User: What is the target, and where is its site?

Reply: It is an Actinoplanes anti-sigma regulatory factor, a Ser/Thr protein kinase, or possibly one domain of it. The site combines a helical surface of charged and hydrophobic residues with a glycine-rich loop. All structures here are computed, and every gain, loss or tie is an estimate rather than a measurement.

User: The target sequence is: MKPPRSAPPPAHAVELRRWSLTSGDDLHAMRSELTGELSDRRLGDGELGERMTLAATELASNALRHGLPPVQVQLLRTPEDLIIAVSDGDVTGVPQSDGDGGLVAGGRGLLIVGAVADDLCWHADGTVKYVWASFLG

The starting antibody Fv is: VH: QVQLLESGAVLARPGTSVKISCKASGFSITDYAMHWVKQRPGQGLEWIGGNDLGYGSTMYDPKFQGRVTITADTSTSTVFMELSSLRSEDTAVYYCARQGLLYLDYWGQGTLVTVSS VL: DIQMTQSPSSLSASVGDRVTITCKASQDVGFYLSWYQQKPEKAPKSLIYYADFLEDGVPSRFSGSGSGTDYTLTISSLQPEDFATYYCLQDDSYPWTFGGGTKVEIK

Predicted starting complex, target first:
């Protein structure tokens, strides 16, 4: 609903896993591996794991379809949160929801992520744009 | 708790119209898009259209080419589908269904419409 | 319109068999693919959504997989209550389109 607020990923977040994506095949593999990573670390019950996998899939799909290489997905952790952060090379694009809801074809990704994440943010430095979602867990 | 209750079976003549109701309970029809799905006897499922009352949008499959109208009445928590210029191939069960975030999560029991030729 | 080609259209199987049903989309549907089970004279029931998320209360012998244009529903060990017709649905693009259905019959 609301546009993502502008904030960098927390500086103290610890990276648990990273994927580099170039294609939909990489996206499919990342989706499966993330599910396993969360289970192996006992970090996601069924609902939390599904919410995070959904967010990762939508954000990564958006970066692959609309962003610029390189596209990376990170699973991050703070004492309070788990974080999915997706980066690409399009430092000038501001993430926005198309059509705020309703029966709109396509462009649903950020709306869906906003519905399942506790927070949704973006940040661009001079070389990389991040779109990232946090989950209190 | 969430329920969709459709109106009773209808027998209609070709060339006439039918209006089917779908009464929702356990949620607000302004918060969820509502869809209609057709199933001819012994055949598969076919999407007809949907309405998002809260956003004010409606979509129809082009195959129903101006013959279908989906409306709603929030005061009675009811969604309607009207199908006009009935033909024998319109004999079918018509389901209403609620759109959850990712799928059709609740379905009505279906309304049989029989168009006698 | 996105064409959904579901196969097989029917199959006969025994209790305990592994059953695999496929849906192929004419274009990438971005994981916006759900699976429904329908028994005679009943409304469809959701099994799987977002390609591989299992609906609450659905037995774990059901699983979904796939991406892009190719999606699969698997029943790892068929039970008597699983004899039904199964449908996929894509909701990535309007009009929404169902696969043609797969009738699973007891052998």
């Amino acid at each position: 609903m609301k546009p993502p607020r502008s904030a960098p990923p927390p500086a103290h977040a610890v990276e648990l896993r990273r994927w580099s994506l170039t294609s939909g095949d990489d996206l499919h593999a990342m989706r499966s591996e993330l599910t396993g990573e969360l289970s192996d670390r006992r970090l996601g019950d069924g609902e939390l794991g599904e919410r995070m996998t959904l967010a990762a899939t939508e954000l990564a799909s958006n970066a692959l379809r609309h962003g610029l290489p390189p596209v990376q997905v990170q699973l991050l952790r703070t004492p309070e949160d788990l974080i999915i952060a997706v980066s690409d090379g399009d430092v000038t694009g501001v993430p926005q929801s198309d059509g705020d809801g309703g029966l709109v074809a396509g462009g649903r990704g950020l709306l869906i992520v906003g519905a399942v994440a506790d927070d949704l943010c973006w940040h661009a430095d001079g070389t990389v744009k991040y779109v990232w979602a946090s989950f209190l867990g | 708790q969430v329920q969709l209750l459709e109106s009773g079976a209808v027998l209609a003549r070709p060339g006439t119209s039918v209006k089917i109701s779908c009464k929702a309970s356990g949620f607000s029809i302004t918060d969820y898009a509502m869809h209609w799905v057709k199933q001819r006897p012994g055949q598969g499922l076919e999407w007809i259209g949907g309405n998002d009352l809260g956003y004010g949008s409606t979509m129809y499959d082009p195959k129903f080419q101006g013959r279908v109208t989906i409306t709603a009445d929030t005061s009675t928590s009811t969604v309607f589908m009207e199908l006009s210029s009935l033909r024998s191939e319109d004999t079918a069960v018509y389901y209403c269904a609620r759109q959850g975030l990712l799928y059709l999560d609740y379905w009505g029991q279906g309304t049989l419409v029989t168009v006698s030729s | 319109d996105i064409q959904m080609t579901q196969s097989p259209s029917s199959l006969s199987a025994s209790v305990g068999d592994r059953v695999t049903i496929t849906c192929k989309a004419s274009q990438d549907v971005g994981f916006y693919l759900s699976w429904y089970q329908q028994k005679p004279e009943k409304a469809p029931k959701s099994l799987i959504y977002y390609a591989d998320f299992l609906e609450d209360g659905v037995p774990s012998r059901f699983s979904g997989s796939g991406s892009g244009t190719d999606y699969t529903l698997t029943i790892s060990s068929l039970q008597p209550e699983d004899f039904a017709t199964y449908y996929c649905l894509q909701d990535d693009s309007y009009p929404w389109t169902f696969g043609g259905g797969t009738k699973v019959e007891i052998k």

Numbering is sequential along each chain, and the template is the best design so far. The first trial combines light-chain Phe53 to Arg, Asp92 to Leu and Tyr94 to Thr. Phe53 rests on target Glu50, Thr53 and Leu54, Asp92 grazes the loop, and Tyr94 covers target Leu103, Val104 and Ala105. What happens?

Reply: The prediction is about level, so the template stays. Arg53 hydrogen-bonds to target Thr53 and the Glu50 backbone but sits near the like-charged Arg31. Leu92 meets target Ala105, while Thr94 gives up most loop contact. These changes may offset one another.

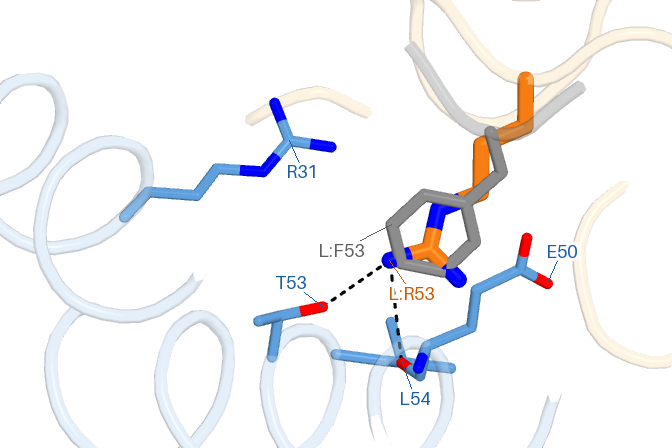
Light-chain Phe53 to Arg by target Arg31, Glu50, Thr53 and Leu54, with the old side chain gray, the new orange and the target blue. Throughout, dashed lines are the polar contacts of just the one model drawn; the discussion ignores those that don't recur across predictions.

User: And light-chain Tyr50 to Ser? The tyrosine lies against target Arg31, Leu54, Thr57 and Glu58, hydrogen-bonding to Glu58 and, through its backbone, to Arg31.

Reply: That is a predicted loss. Serine keeps the backbone bond and adds another to Arg31, but this apparently cannot repay the missing ring contacts and Glu58 bond in this template.

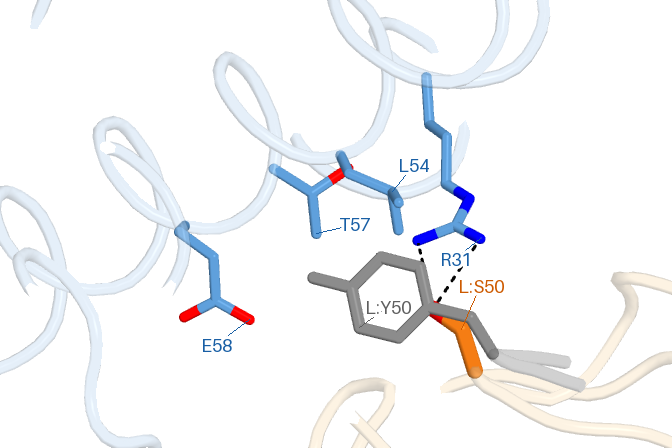
Light-chain Tyr50 to Ser by target Arg31, Leu54, Thr57 and Glu58.

User: What about heavy-chain Leu101 to His with light-chain Tyr32 to Asn and Asp91 to Trp? Leu101 and Tyr32 touch target Ile112. Tyr32 also hydrogen-bonds to target Glu58 and leans on Arg108, Asp91's salt-bridge partner.

Reply: A large loss is predicted, with no reliable placement of the antibody. Removing both partners of Arg108 is a plausible cause, though no single mutation can be blamed.

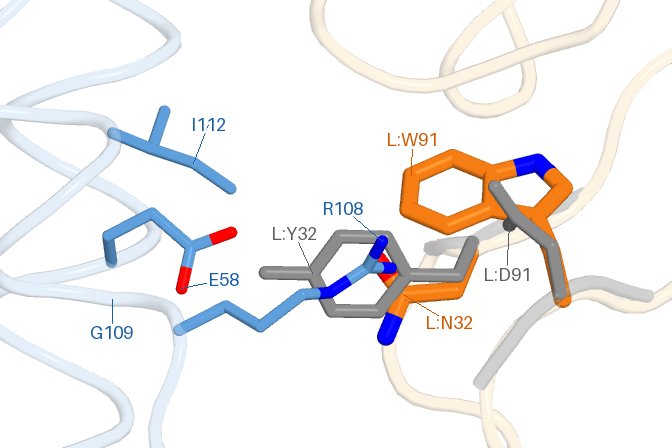
Light-chain Tyr32 to Asn and Asp91 to Trp, overlaid on the template's pose by target Glu58, Arg108 and Ile112.

User: Suppose heavy-chain Asp52 to Tyr and Leu101 to Phe accompany light-chain Tyr50 to Ser. Asp52 touches target Gly102 and Leu103, Leu101 touches Ile112, and Tyr50 covers the helices.

Reply: The predicted loss is large, and the binding geometry is uncertain. Ser50 alone costs less, so the bulky heavy-chain rings probably add to the damage.

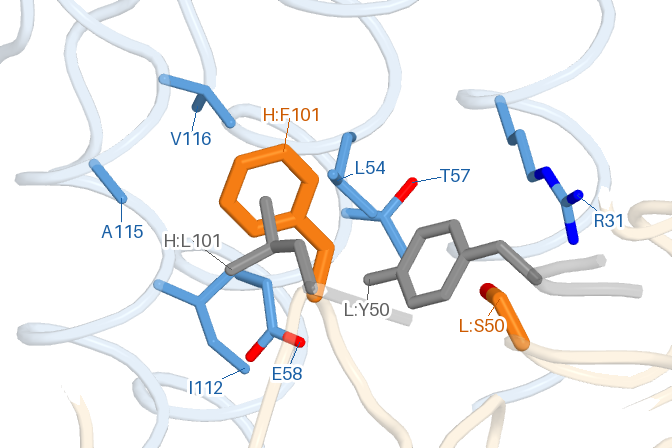
Heavy-chain Leu101 to Phe and light-chain Tyr50 to Ser by target Arg31, Leu54, Glu58 and Ile112.

User: How does light-chain Tyr50 to Phe fare, removing only the hydroxyl that reaches target Glu58?

Reply: It brings a predicted loss. The ring keeps its four target neighbors, but the Glu58 hydrogen bond disappears, suggesting that a ring here benefits from a polar tip.

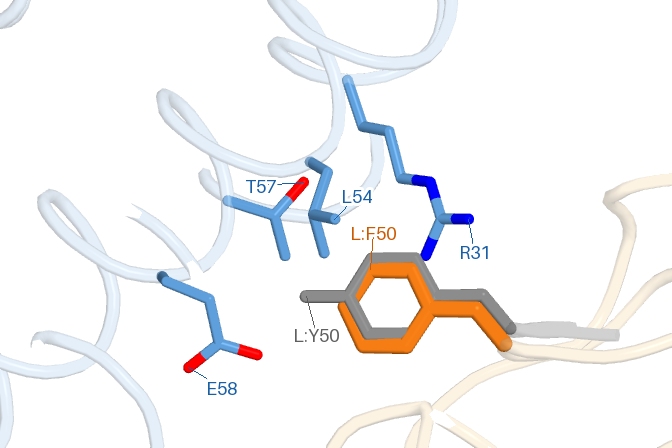
Light-chain Tyr50 to Phe by target Arg31, Leu54, Thr57 and Glu58.

User: Take heavy-chain Tyr55 to His with light-chain Tyr32 to Thr and Leu54 to Lys. Tyr55 lines target Asp100 through Gly102, Tyr32 touches Glu58, Arg108 and Ile112, and Leu54 only brushes Glu50.

Reply: Together they give a large predicted loss. His55 keeps its loop contacts and bonds to the target's Asp100 backbone, while Thr32 and Lys54 make no lasting contact. Losing Tyr32 is the likeliest cause, though it is not isolated.

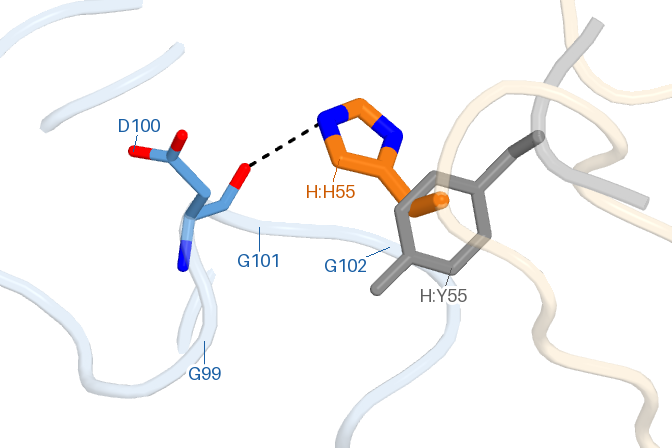
Heavy-chain Tyr55 to His by target Asp100, Gly101 and Gly102.

User: And heavy-chain Leu101 to Val alone, where leucine meets target Ile112?

Reply: The estimate is a loss. Valine still touches Ile112, so the contacts do not explain it; the shorter side chain may fit less snugly.

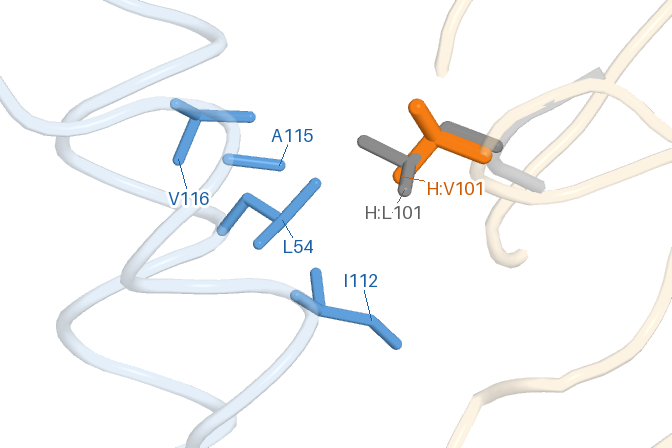
Heavy-chain Leu101 to Val by target Leu54, Ile112, Ala115 and Val116.

User: What does light-chain Tyr50 to Thr do, replacing the ring between target Arg31 and Glu58?

Reply: It produces a large predicted loss and no dependable pose. Threonine fares worse than serine, perhaps because its branch beside the backbone fits poorly.

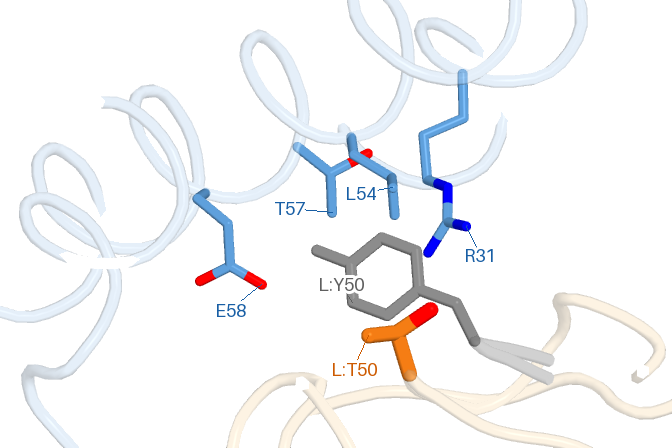
Light-chain Tyr50 to Thr by target Arg31, Leu54, Thr57 and Glu58.

User: Light-chain Asp52 forms a salt bridge with target Arg31. What about Asp52 to Glu?

Reply: The prediction is essentially unchanged, and Asp stays. Glutamate keeps the bridge and also lies against Arg31, so charge seems to matter more than length.

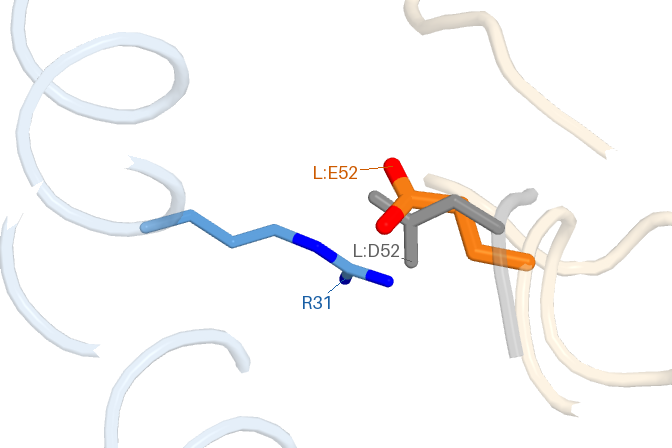
Light-chain Asp52 to Glu by target Arg31.

User: Consider heavy-chain Tyr55 to Thr and Leu102 to Pro with light-chain Tyr50 to Asp. Tyr55 lines the target loop, while Leu102 and Tyr50 share target Leu54.

Reply: A large predicted loss follows, without a trustworthy pose. Proline could distort CDR-H3, and Asp50 could repel target Glu58, but their effects cannot be separated.

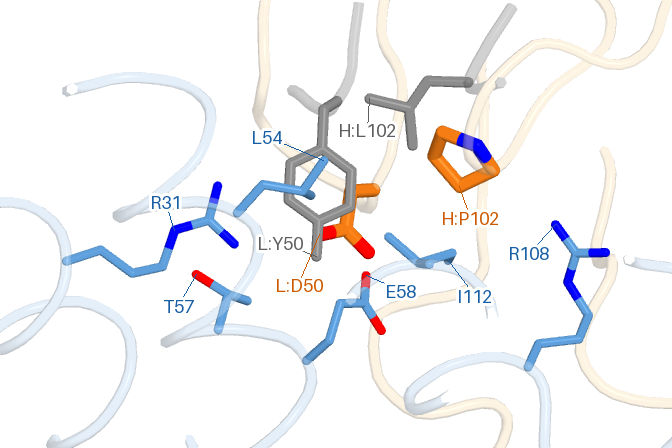
Light-chain Tyr50 to Asp and heavy-chain Leu102 to Pro by target Arg31, Leu54, Glu58 and Ile112.

User: How about light-chain Phe31 to Tyr? The phenylalanine touches target Leu27, Arg31 and Thr57.

Reply: This is a predicted gain and becomes the template. Tyrosine loses Leu27 but holds Arg31 and Thr57 and hydrogen-bonds to target His28. That added bond is the likely benefit.

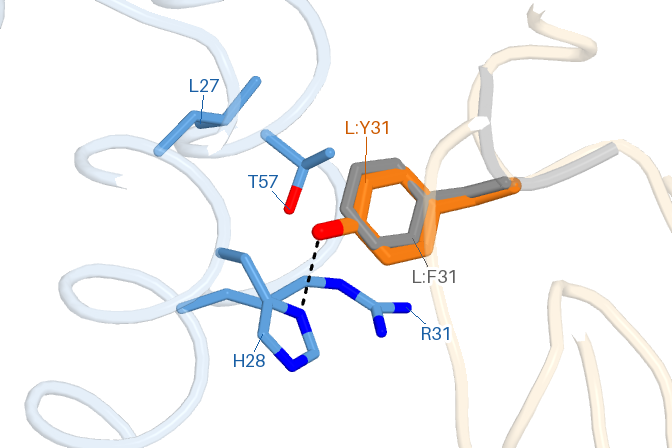
Light-chain Phe31 to Tyr by target Leu27, His28, Arg31 and Thr57.

User: Now try light-chain Gly30 to Glu, Tyr50 to Asn and Tyr94 to Thr. Gly30 has no stable contact, Tyr50 covers the helices, and Tyr94 covers the loop.

Reply: The trio gives a predicted gain, and all three carry forward. Glu30 hydrogen-bonds to target Ser61, Asn50 bonds to Arg31, and Thr94 skims Val104. Heavy-chain His35 and Met59 now meet target Val104, and Tyr55 reaches Leu111, although heavy-chain Asp52 and Ser57 lose loop contacts. Asn50 makes the same bonds as Ser50, so the benefit may lie in Glu30 or the rearranged loop contacts.

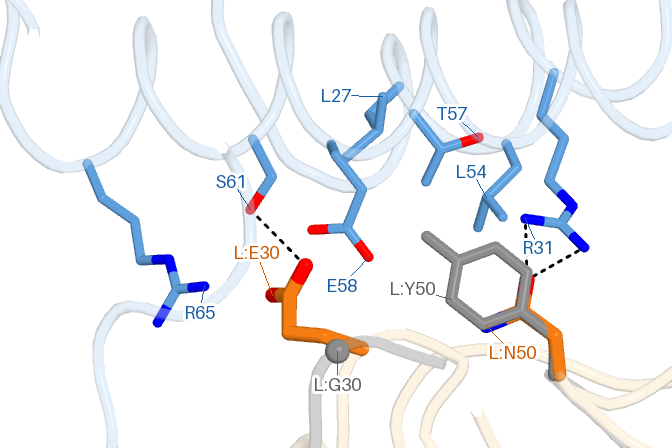
Light-chain Tyr50 to Asn and Gly30 to Glu by target Arg31, Glu58, Ser61 and Arg65.

User: What of heavy-chain Tyr55 to Trp, Ser57 to Gly and Met59 to Leu? Tyr55 now touches target Gly99, Gly101 and Leu111, Ser57 grazes Gly101, and Met59 meets Val104.

Reply: The estimate is roughly a tie, so none is kept. Trp55 shifts to target Gly102, Gly57 loses touch, and Leu59 covers Val104 and Ala105. Light-chain Thr94 and Trp96 also engage Val104. The loop seems to accept alternative packing.

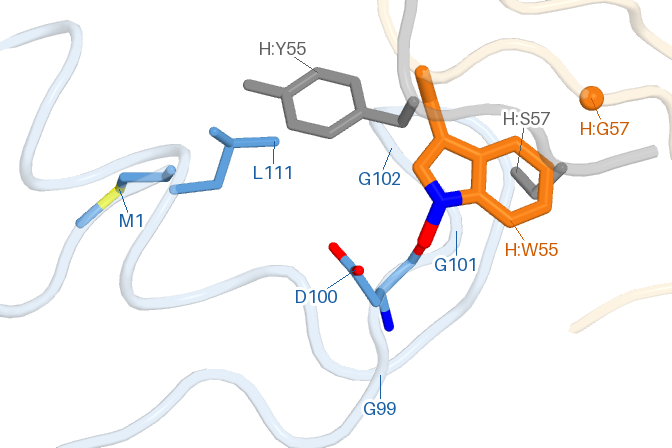
Heavy-chain Tyr55 to Trp and Ser57 to Gly by target Gly99, Gly101, Gly102 and Leu111.

User: And heavy-chain Asp52 to Thr with light-chain Tyr49 to His and Phe53 to Asn? Asp52 skims the loop, Tyr49 brushes target Glu50, and Phe53 rests on Arg31, Glu50 and Thr53.

Reply: The result is a large predicted loss, with the antibody's position unresolved. Shrinking two neighboring aromatics may leave the helical surface poorly covered, though Thr52 could contribute.

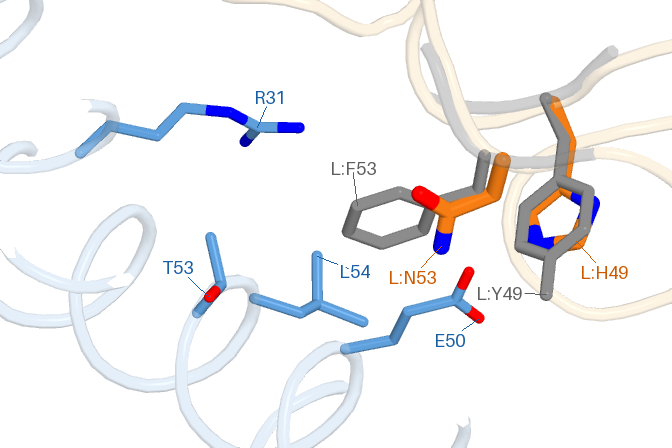
Light-chain Phe53 to Asn and Tyr49 to His, overlaid on the template's pose by target Arg31, Glu50, Thr53 and Leu54.

User: What about heavy-chain Gly54 to Lys and Gly100 to Ser with light-chain Tyr49 to Trp? Neither glycine holds the target, and Tyr49 only brushes its Glu50.

Reply: A gain is predicted, and all three are kept. Trp49 reaches target Leu54, while heavy-chain Leu101 leaves Ile112 and Ala115. The larger ring may help by covering a hydrophobic patch. Lys54 and Ser100 make no steady contact but could affect loop shape.

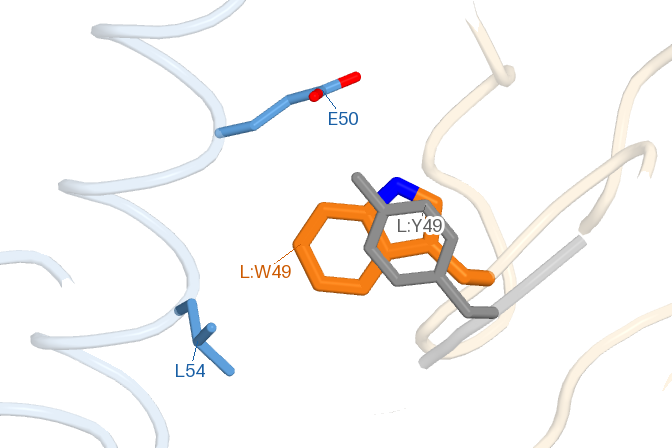
Light-chain Tyr49 to Trp by target Glu50 and Leu54.

User: Which design is best overall?

Reply: This last template, a large predicted gain over the start, with a confidently modelled interface. It carries heavy-chain Lys54 and Ser100 and light-chain Glu30, Tyr31, Trp49, Asn50 and Thr94.

Its sequence is: VH: QVQLLESGAVLARPGTSVKISCKASGFSITDYAMHWVKQRPGQGLEWIGGNDLKYGSTMYDPKFQGRVTITADTSTSTVFMELSSLRSEDTAVYYCARQSLLYLDYWGQGTLVTVSS VL: DIQMTQSPSSLSASVGDRVTITCKASQDVEYYLSWYQQKPEKAPKSLIWNADFLEDGVPSRFSGSGSGTDYTLTISSLQPEDFATYYCLQDDSTPWTFGGGTKVEIK

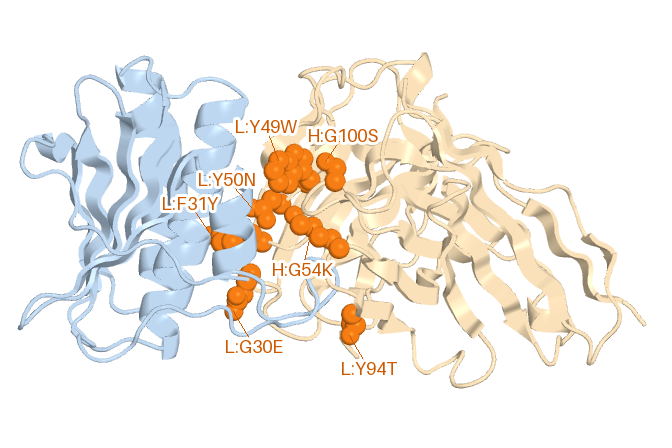
The final complex, with the target pale blue, the antibody pale orange and side chains that differ from the start as orange spheres.

User: What does this target want from a binder?

Reply: The predictions favor acidic partners for its arginines: Asp or Glu at light-chain 52 for Arg31, and light-chain Asp91 for Arg108. They favor hydroxyl-bearing rings, with light-chain Tyr31 reaching target His28 and Tyr32 reaching Glu58. Target Leu54 and Ile112 suit hydrophobic cover from light-chain Trp49 and Phe53 and heavy-chain Leu102. The target loop takes backbone hydrogen bonds from heavy-chain Asp52, Ser57 and Gln99, and packing from His35, Tyr55, Met59 and Leu101.

Light-chain 50 suits Tyr, or Asn in the combination tried. The predictions disfavor Ser, Phe or Thr there, Val at heavy-chain 101, and combinations that strip away light-chain Tyr32 or Asp91.